The target is aldehyde dehydrogenase from Aphanothece sacrum.

Target sequence: MAQISNEILITILTIYRQLLELINEAKATESQILEQFGETEITLIVLEELQNIVERMRNSYSRLNTLLLRIAEAQPIADAATLELLIKSIEQAQGNLASSLATIQESKRDTGLL

Starting antibody Fv: VH: EVQLVESGGGLIQPGGSLRLSCAASGLTFSKSSMSWVRQAPGKGLEWVSVILRRGTTLYADSVKGRFTISRDNSKNTLYLQMNSLRAEDTAVYYCARTDRGLSSWGQGTLVTVSS VL: DIQMTQSPSSLSASVGDRVTITCQASQDILRFLNWYQQKPGKAPKLLIYDAKKLETGVPSRFSGSGSGTDFTFTISSLQPEDIATYYCQQRIGSPSTFGQGTRLEIK

In silico complex, binder last:
Amino acid sequence: MAQISNEILITILTIYRQLLELINEAKATESQILEQFGETEITLIVLEELQNIVERMRNSYSRLNTLLLRIAEAQPIADAATLELLIKSIEQAQGNLASSLATIQESKRDTGLL
Amino acid sequence: EVQLVESGGGLIQPGGSLRLSCAASGLTFSKSSMSWVRQAPGKGLEWVSVILRRGTTLYADSVKGRFTISRDNSKNTLYLQMNSLRAEDTAVYYCARTDRGLSSWGQGTLVTVSS
Amino acid sequence: DIQMTQSPSSLSASVGDRVTITCQASQDILRFLNWYQQKPGKAPKLLIYDAKKLETGVPSRFSGSGSGTDFTFTISSLQPEDIATYYCQQRIGSPSTFGQGTRLEIK
């Protein structure tokens, strides 16, 4: 952890919270659509989109967690390539969060849940 | 450009079976949902079935139990297996890509069920 | 099944006229209503999706409006190439269903 500033660590933990919150929102939206409309031509398509978002959020979480653990385990310190990959993975996760939030909100508007 | 080409239509007696094919090009077939829609001669459109990219299917009640939609992603081909055919199944059968709507259509293939 | 009723069943209009076709659903379908054009001897073509959204490559004279049970399709200035039958489709009920169609002719 001396290899990662407290500022970067707090950023990653904030991203974890955001990823988990968005997964929960996507799953809640799936449940509401199924409860209200059931399986239909359009709801099956929307449910597949939401499932893809959940997979993407899980993958972002897993990648960040793997890199963070590699840095924590590295001796004497993590190499520069691993640290660069972590920063890139943070940026990718933030982009994925923004785009997935927009898609979830569009799905809720289209189905009358907003 | 998306192109969908149906084949396998023809004349069949009631109770018979046919398999329709839809060859797709100009799209990523494995990531597309696909539908069959039919139109009896001189009549309107009737939705028949959809298959999602992960294989989930849904059918109109009029064909459920008799028709089976399927796909072969390695051949970019959609299928409709039609069993226990009836006179009221006589129609032009269209395949279509399904996303925001039926966004791309084939030219159709005619199925005639007659004694 | 959700019944989709189009009005009128057929209509004649002159080039340049504003044309309006309506579609009524037997129950609330939100915005899950699409419009298709079918020219004689051809497959249908998607014009409008989600009640109001214009498909890419479709001329801007075509438009749609409505939500719930009452929907309107408009051609702002009729062109000779607009001779076709027009269909609405709902996608939120099981099964998905189409209206009976509206046949449009030029006077």

All structures and outcomes described here are computed, so each change in binding is a prediction rather than a measurement.

The first variant carries L:R91M (H: and L: mark the binder's heavy and light chains, target residues have no prefix, and each chain is numbered sequentially). In CDR-L3, L:R91 lies against E41 and I42, with a salt bridge to the former and a backbone hydrogen bond to the latter. The change is predicted to be advantageous, and the variant becomes the running best. Methionine keeps the packing and the backbone bond, while E41 exchanges the salt bridge and a bond to L:Q89 for hydrogen bonds with H:S35 and H:W47. A neutral side chain may let this glutamate settle better against the heavy chain.

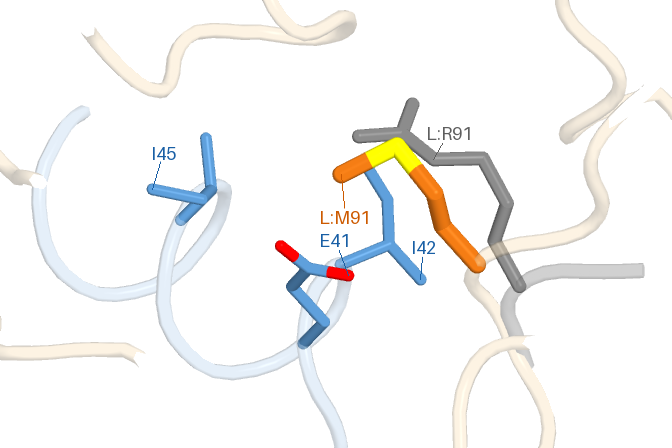
L:R91M beside E41, I42 and I45, with the old side chain in gray, the new one in orange and target residues in blue. These views use one predicted model apiece and draw its polar contacts as dashes; the text counts only contacts that most of the models share.

H:L58T replaces a CDR-H2 leucine that rests on T40 and L44. By the model, this variant is less likely to bind than the running best. Threonine only grazes L44, and H:L52 loses contact with I45, suggesting that the shorter, more polar side chain covers this patch poorly.

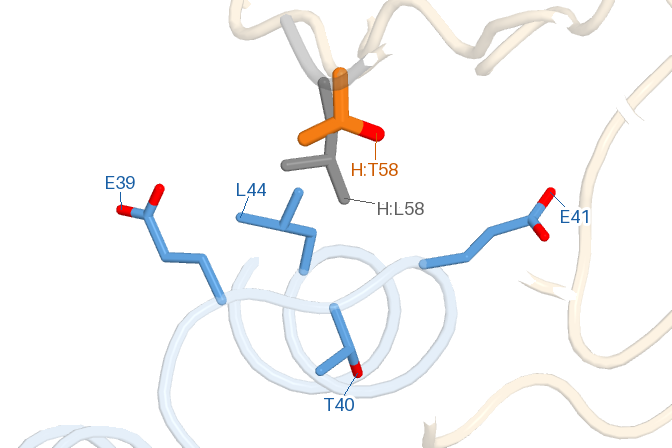
H:L58T with E39, T40, E41 and L44.

H:R100G/H:G101M/L:L30R alters CDR-H3 and CDR-L1. H:R100 forms salt bridges with E49 and D110, H:G101 has no persistent contact, and L:L30 lies against F37 and T111. The combination is predicted to be severely damaging. H:G100 merely brushes I42 and I45, H:M101 finds no lasting partner, and L:R30 trades the leucine's packing for a hydrogen bond to the G112 backbone. Lost charge pairing and lost nonpolar contact could both contribute.

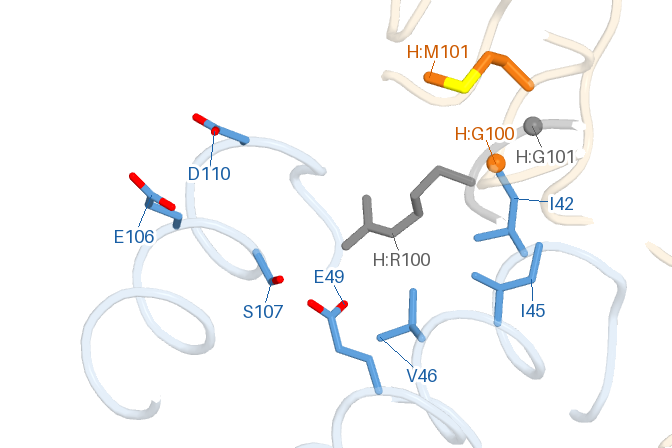
H:R100G/H:G101M among target residues including I42, I45, E49 and D110.

In H:S33R/L:F32I/L:M91L, the original serine scarcely reaches I45 and E48, the phenylalanine covers I42, D110 and T111, and the methionine sits against E41 and I42. The model makes this variant less likely to bind. H:R33 gains a salt bridge to E48, L:I32 touches L113 in place of D110, and L:L91 preserves the methionine's contacts. Elsewhere, the hydrogen bonds from H:S35 to E41 and H:R53 to N52 disappear. These losses may outweigh the gains, although no single change can be blamed.

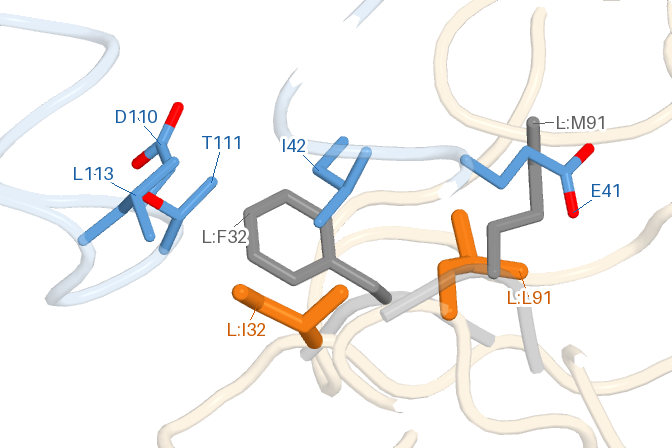
L:F32I/L:M91L with E41, I42, D110, T111 and L113.

H:R53Y exchanges a CDR-H2 arginine that hydrogen-bonds to N52 and pairs with E55. The change is predicted to be tolerated, with no clear gain, and the running best stands. Tyrosine retains a bond to N52 and adds packing and a backbone hydrogen bond at E48, while H:R54 loses its salt bridge to E48. The new contacts plausibly offset the lost charge pairs.

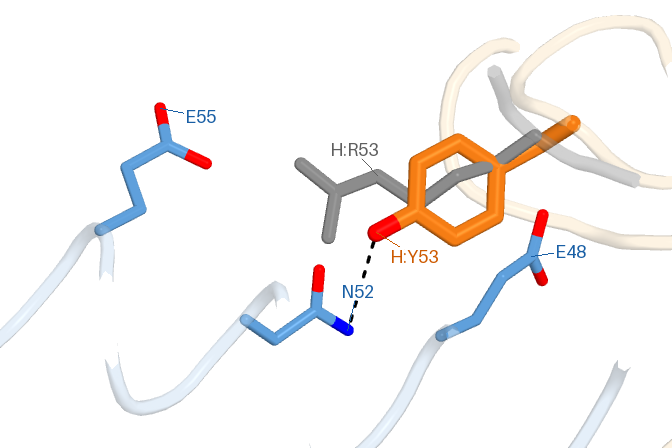
H:R53Y with E48, N52 and E55.

H:R100G is next made alone, removing the side chain that lies along E49 and bridges to both E49 and D110. The variant is far less likely to bind, by the model, and cannot be placed reliably on the target. This change is therefore sufficient for a large predicted loss. The arginine probably anchors CDR-H3 between the acidic residues, and glycine may also loosen the loop.

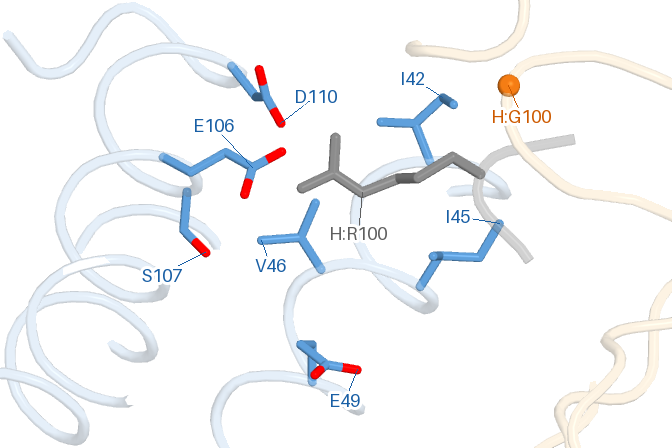
H:R100G with target residues including I45, E49, E106 and D110.

H:R54N/H:L58Y/L:I92Q spans CDR-H2 and CDR-L3. H:R54 pairs with E48 and E55, touches Q51 and bonds to N52; H:L58 rests on T40 and L44; and L:I92 contacts F37 and I42, with a backbone hydrogen bond to T40. Together the changes are predicted to be highly damaging. No dependable structure of the complex emerges, so the loss of a positive charge and the added polarity at nonpolar contacts remain only possible causes.

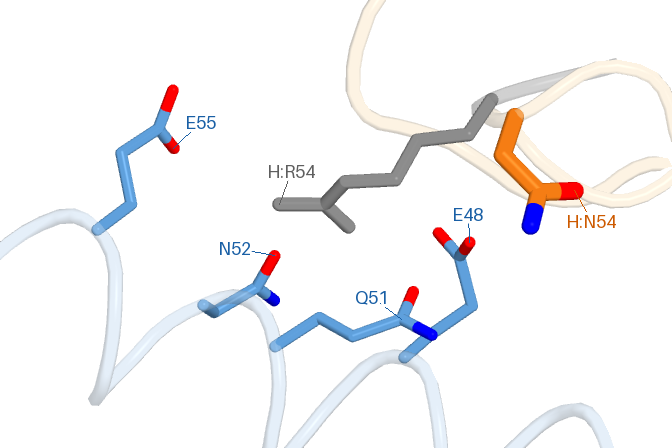
H:R54N with E48, Q51, N52 and E55, the variant superimposed on the earlier design's pose.

H:S33K/H:R54L/L:F32Y also replaces the arginine that pairs with E48 and E55, along with the serine at the edge of I45 and E48 and the phenylalanine over I42, D110 and T111. By the model, binding becomes much less likely. The binder's placement is again too uncertain to assign new contacts. Removal of H:R54 is shared with the preceding variant, but the lysine or the added tyrosine hydroxyl could also be responsible.

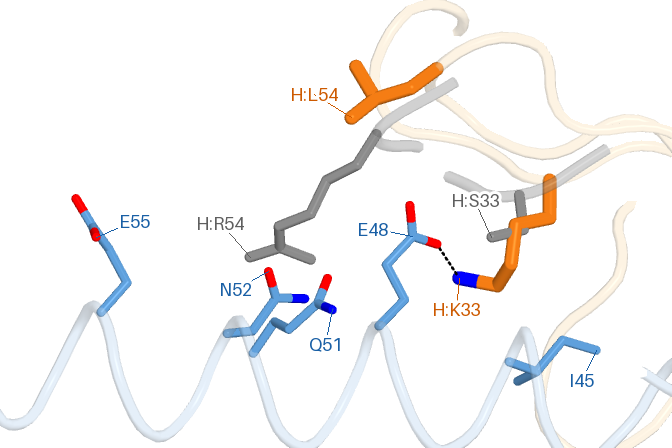
H:S33K/H:R54L with I45, E48, Q51, N52 and E55.

With H:R54N/H:L58N/L:Q89R, the residues replaced are the same arginine at E48 and E55, the leucine on T40 and L44, and a CDR-L3 glutamine in marginal contact with E41. This set is predicted to be strongly damaging. L:R89 forms a salt bridge with E41, but H:W47 loses its hold on that glutamate and H:N58 has no stable contact. H:N54 now meets E39 and L44, far from the arginine's partners, which suggests a shifted binding geometry that the new salt bridge cannot compensate for.

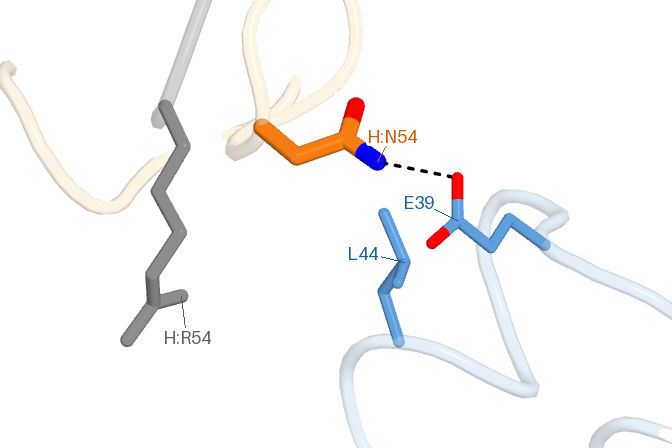
H:R54N with E39 and L44, the earlier binder superimposed on the new pose.

H:R53K/H:T98K/H:R100Y changes the arginine that meets N52 and E55, a CDR-H3 threonine lying against E41 and I45, and the arginine that bridges E49 and D110. The resulting variant is, by the model, far less likely to bind. H:K53 rests on E48 and H:K98 bonds to the E41 backbone, whereas H:Y100 only skims I42 and the bond from H:S35 to E41 is lost. As with glycine at H:100, the missing salt bridges are a likely cause, though the lysines may add to the cost.

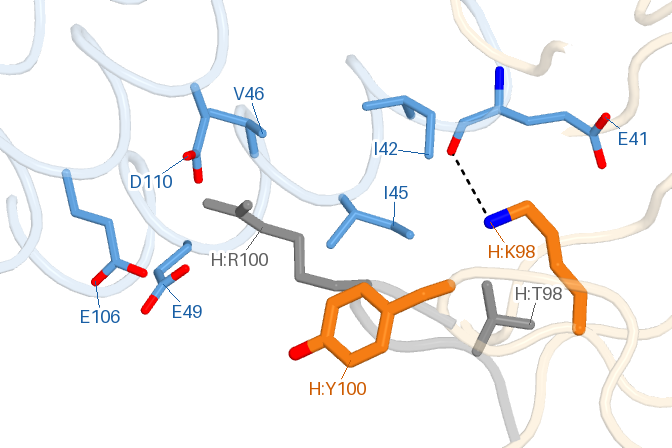
H:T98K/H:R100Y among target residues including E41, I42, I45, E49 and D110.

L:R31I replaces a CDR-L1 arginine that has no sustained contact with the target. The variant is more likely to bind, by the model, and the change is carried forward with L:R91M. Isoleucine lies against D110, and L:D50 no longer sits close to the like-charged E106. Added packing and reduced repulsion may both help.

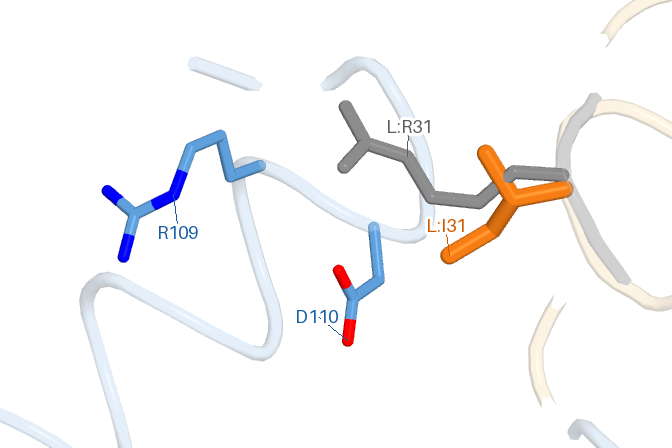
L:R31I with R109 and D110.

In H:L52N/L:E55H/L:S94N, the CDR-H2 leucine contacts L44, I45 and E48, the CDR-L2 glutamate has no regular partner on the target, and the CDR-L3 serine just reaches E39 and T40. The combination is predicted to be advantageous, and all three changes enter the running best. Both asparagines make only glancing contacts, and L:H55 makes no lasting one. L:Q89 regains its hydrogen bond to E41, but H:R53 and H:R54 lose backbone bonds to E48. These contacts do not readily explain the gain; removing a negative charge from the binder of an acidic surface is one possibility.

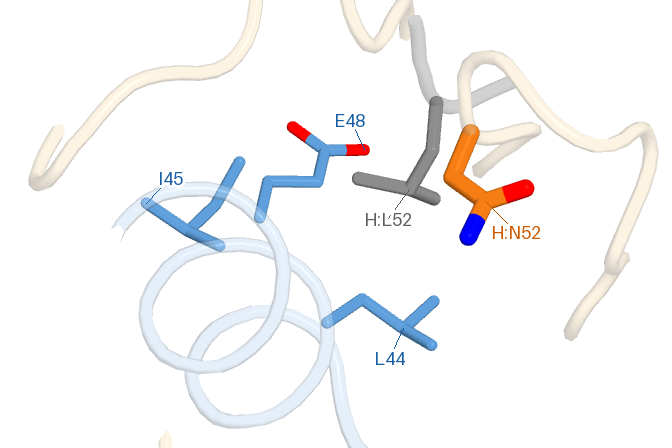
H:L52N with L44, I45 and E48.

H:T98Y puts an aromatic ring in place of the threonine against E41 and I45. It is predicted to be very damaging. Tyrosine contacts I42 and I45 instead, and despite new heavy-chain contacts with I45 and E48, H:R100 loses its salt bridge to E49 and H:R53 its bond to N52. The ring seems too bulky to fit without displacing its neighbours, in keeping with the earlier combination that placed lysine here.

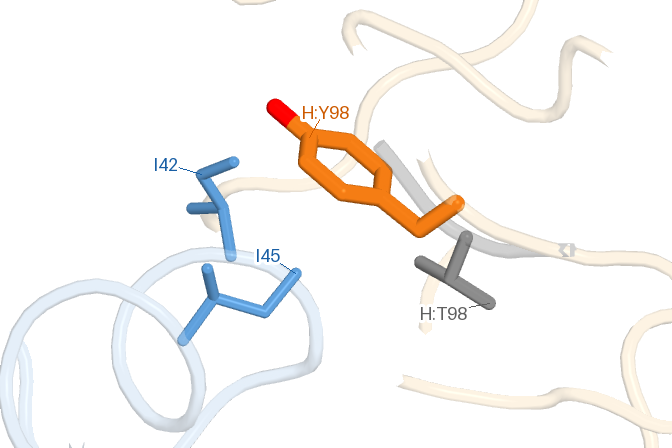
H:T98Y with I42 and I45, the earlier binder superimposed on the new pose.

L:I92L moves the branch point of a side chain touching F37 and I42, at a residue with a backbone hydrogen bond to T40. By the model, the variant is about as likely to bind as the running best, which is retained. Leucine reproduces these contacts, so nonpolar character probably matters more here than exact shape.

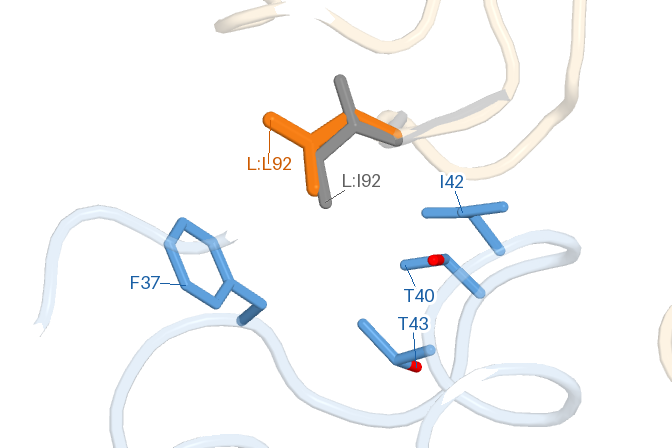
L:I92L with F37, T40, I42 and T43.

L:M91R restores the starting residue where methionine now lies against E41 and I42 and makes backbone bonds to T40 and I42. The reversion is predicted to be damaging. Arginine keeps those contacts and recovers its salt bridge, but E41 loses its hydrogen bond to H:S35 and its packing with H:V50 and H:T98. This supports the inference that arginine competes with the heavy chain for the glutamate.

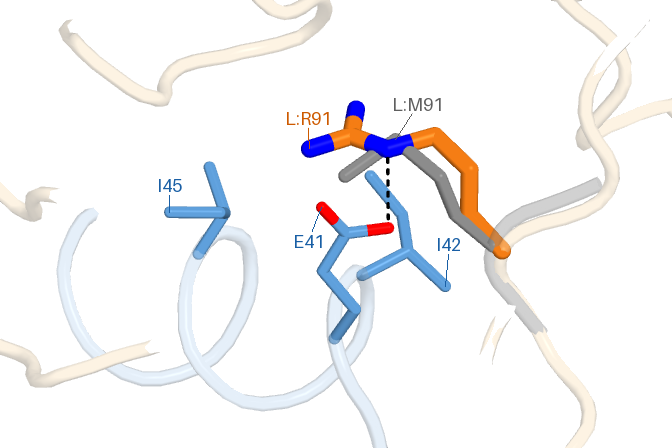
L:M91R with E41, I42 and I45.

L:M91E gives the opposite charge to the same position against E41 and I42. This variant is also less likely to bind, by the model. The local packing and backbone bonds persist, but the new carboxylate sits near that of E41, which loses contact with H:V50. Repulsion is the probable cost, and neither charge appears to suit the site as well as methionine.

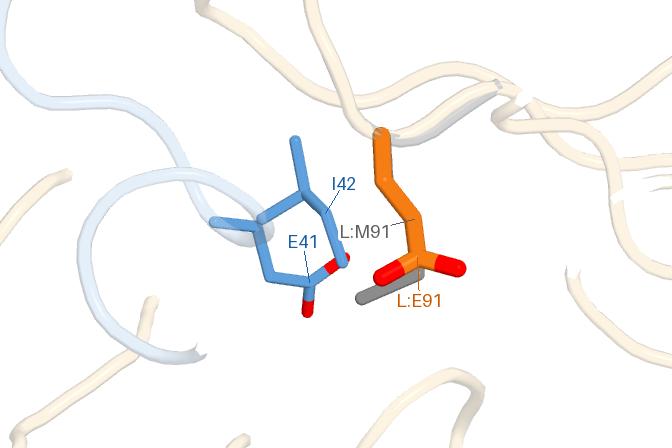
L:M91E with E41 and I42.

H:R53T shortens an arginine that, in the running best, rests on E48 and bonds to N52. The change is predicted to be tolerated, but it brings no clear benefit and is not kept. Threonine touches and hydrogen-bonds to E48, and H:R54 regains contact with Q51. As with tyrosine, alternative contacts seem able to stand in for those of arginine.

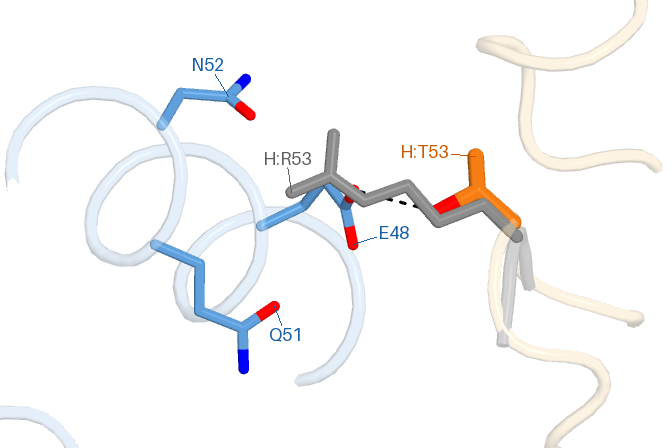
H:R53T with E48, Q51 and N52.

The best design overall carries H:L52N/L:R31I/L:E55H/L:R91M/L:S94N. By the model, it is far more likely to bind than the starting antibody, and its interface is predicted with confidence.

Final sequence: VH: EVQLVESGGGLIQPGGSLRLSCAASGLTFSKSSMSWVRQAPGKGLEWVSVINRRGTTLYADSVKGRFTISRDNSKNTLYLQMNSLRAEDTAVYYCARTDRGLSSWGQGTLVTVSS VL: DIQMTQSPSSLSASVGDRVTITCQASQDILIFLNWYQQKPGKAPKLLIYDAKKLHTGVPSRFSGSGSGTDFTFTISSLQPEDIATYYCQQMIGNPSTFGQGTRLEIK

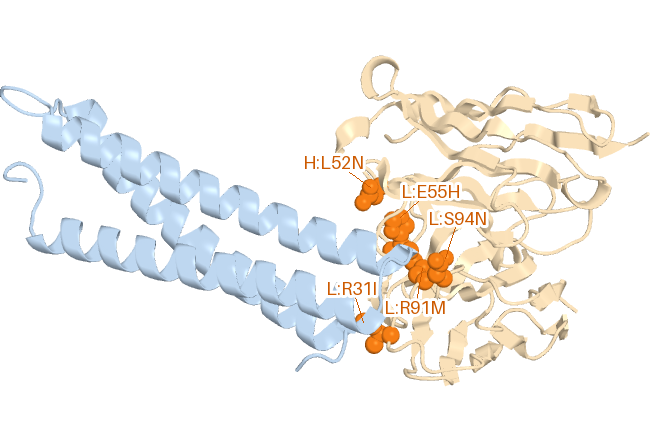
The whole final complex, with the target in pale blue, the binder in pale orange and side chains that differ from the start as orange spheres.

The predictions favor a binder that surrounds E41 with neutral hydrogen-bonding groups, supplied by H:S35, H:W47, L:Q89 and L:S96, with an uncharged methionine at L:91 and a compact threonine at H:98 alongside. They favor arginine at H:100, where it pairs with E49 and D110. Around these anchors they favor nonpolar side chains: leucine at H:58 over T40 and L44, isoleucine or leucine at L:92 against F37 and I42, and isoleucine at L:31 beside D110. H:53 is more permissive, accepting arginine, tyrosine or threonine.

The evidence is weaker for keeping H:R54, L:L30 and L:F32, which are replaced only within unfavorable combinations, and H:N52, L:H55 and L:N94 are supported only as a group. The predictions disfavor removing H:R100, placing a large ring at H:98, putting a short polar residue at H:58, or introducing either charge at L:91. Although this surface is acidic, an added salt bridge does not by itself improve predicted binding, particularly when it disturbs the contacts around E41.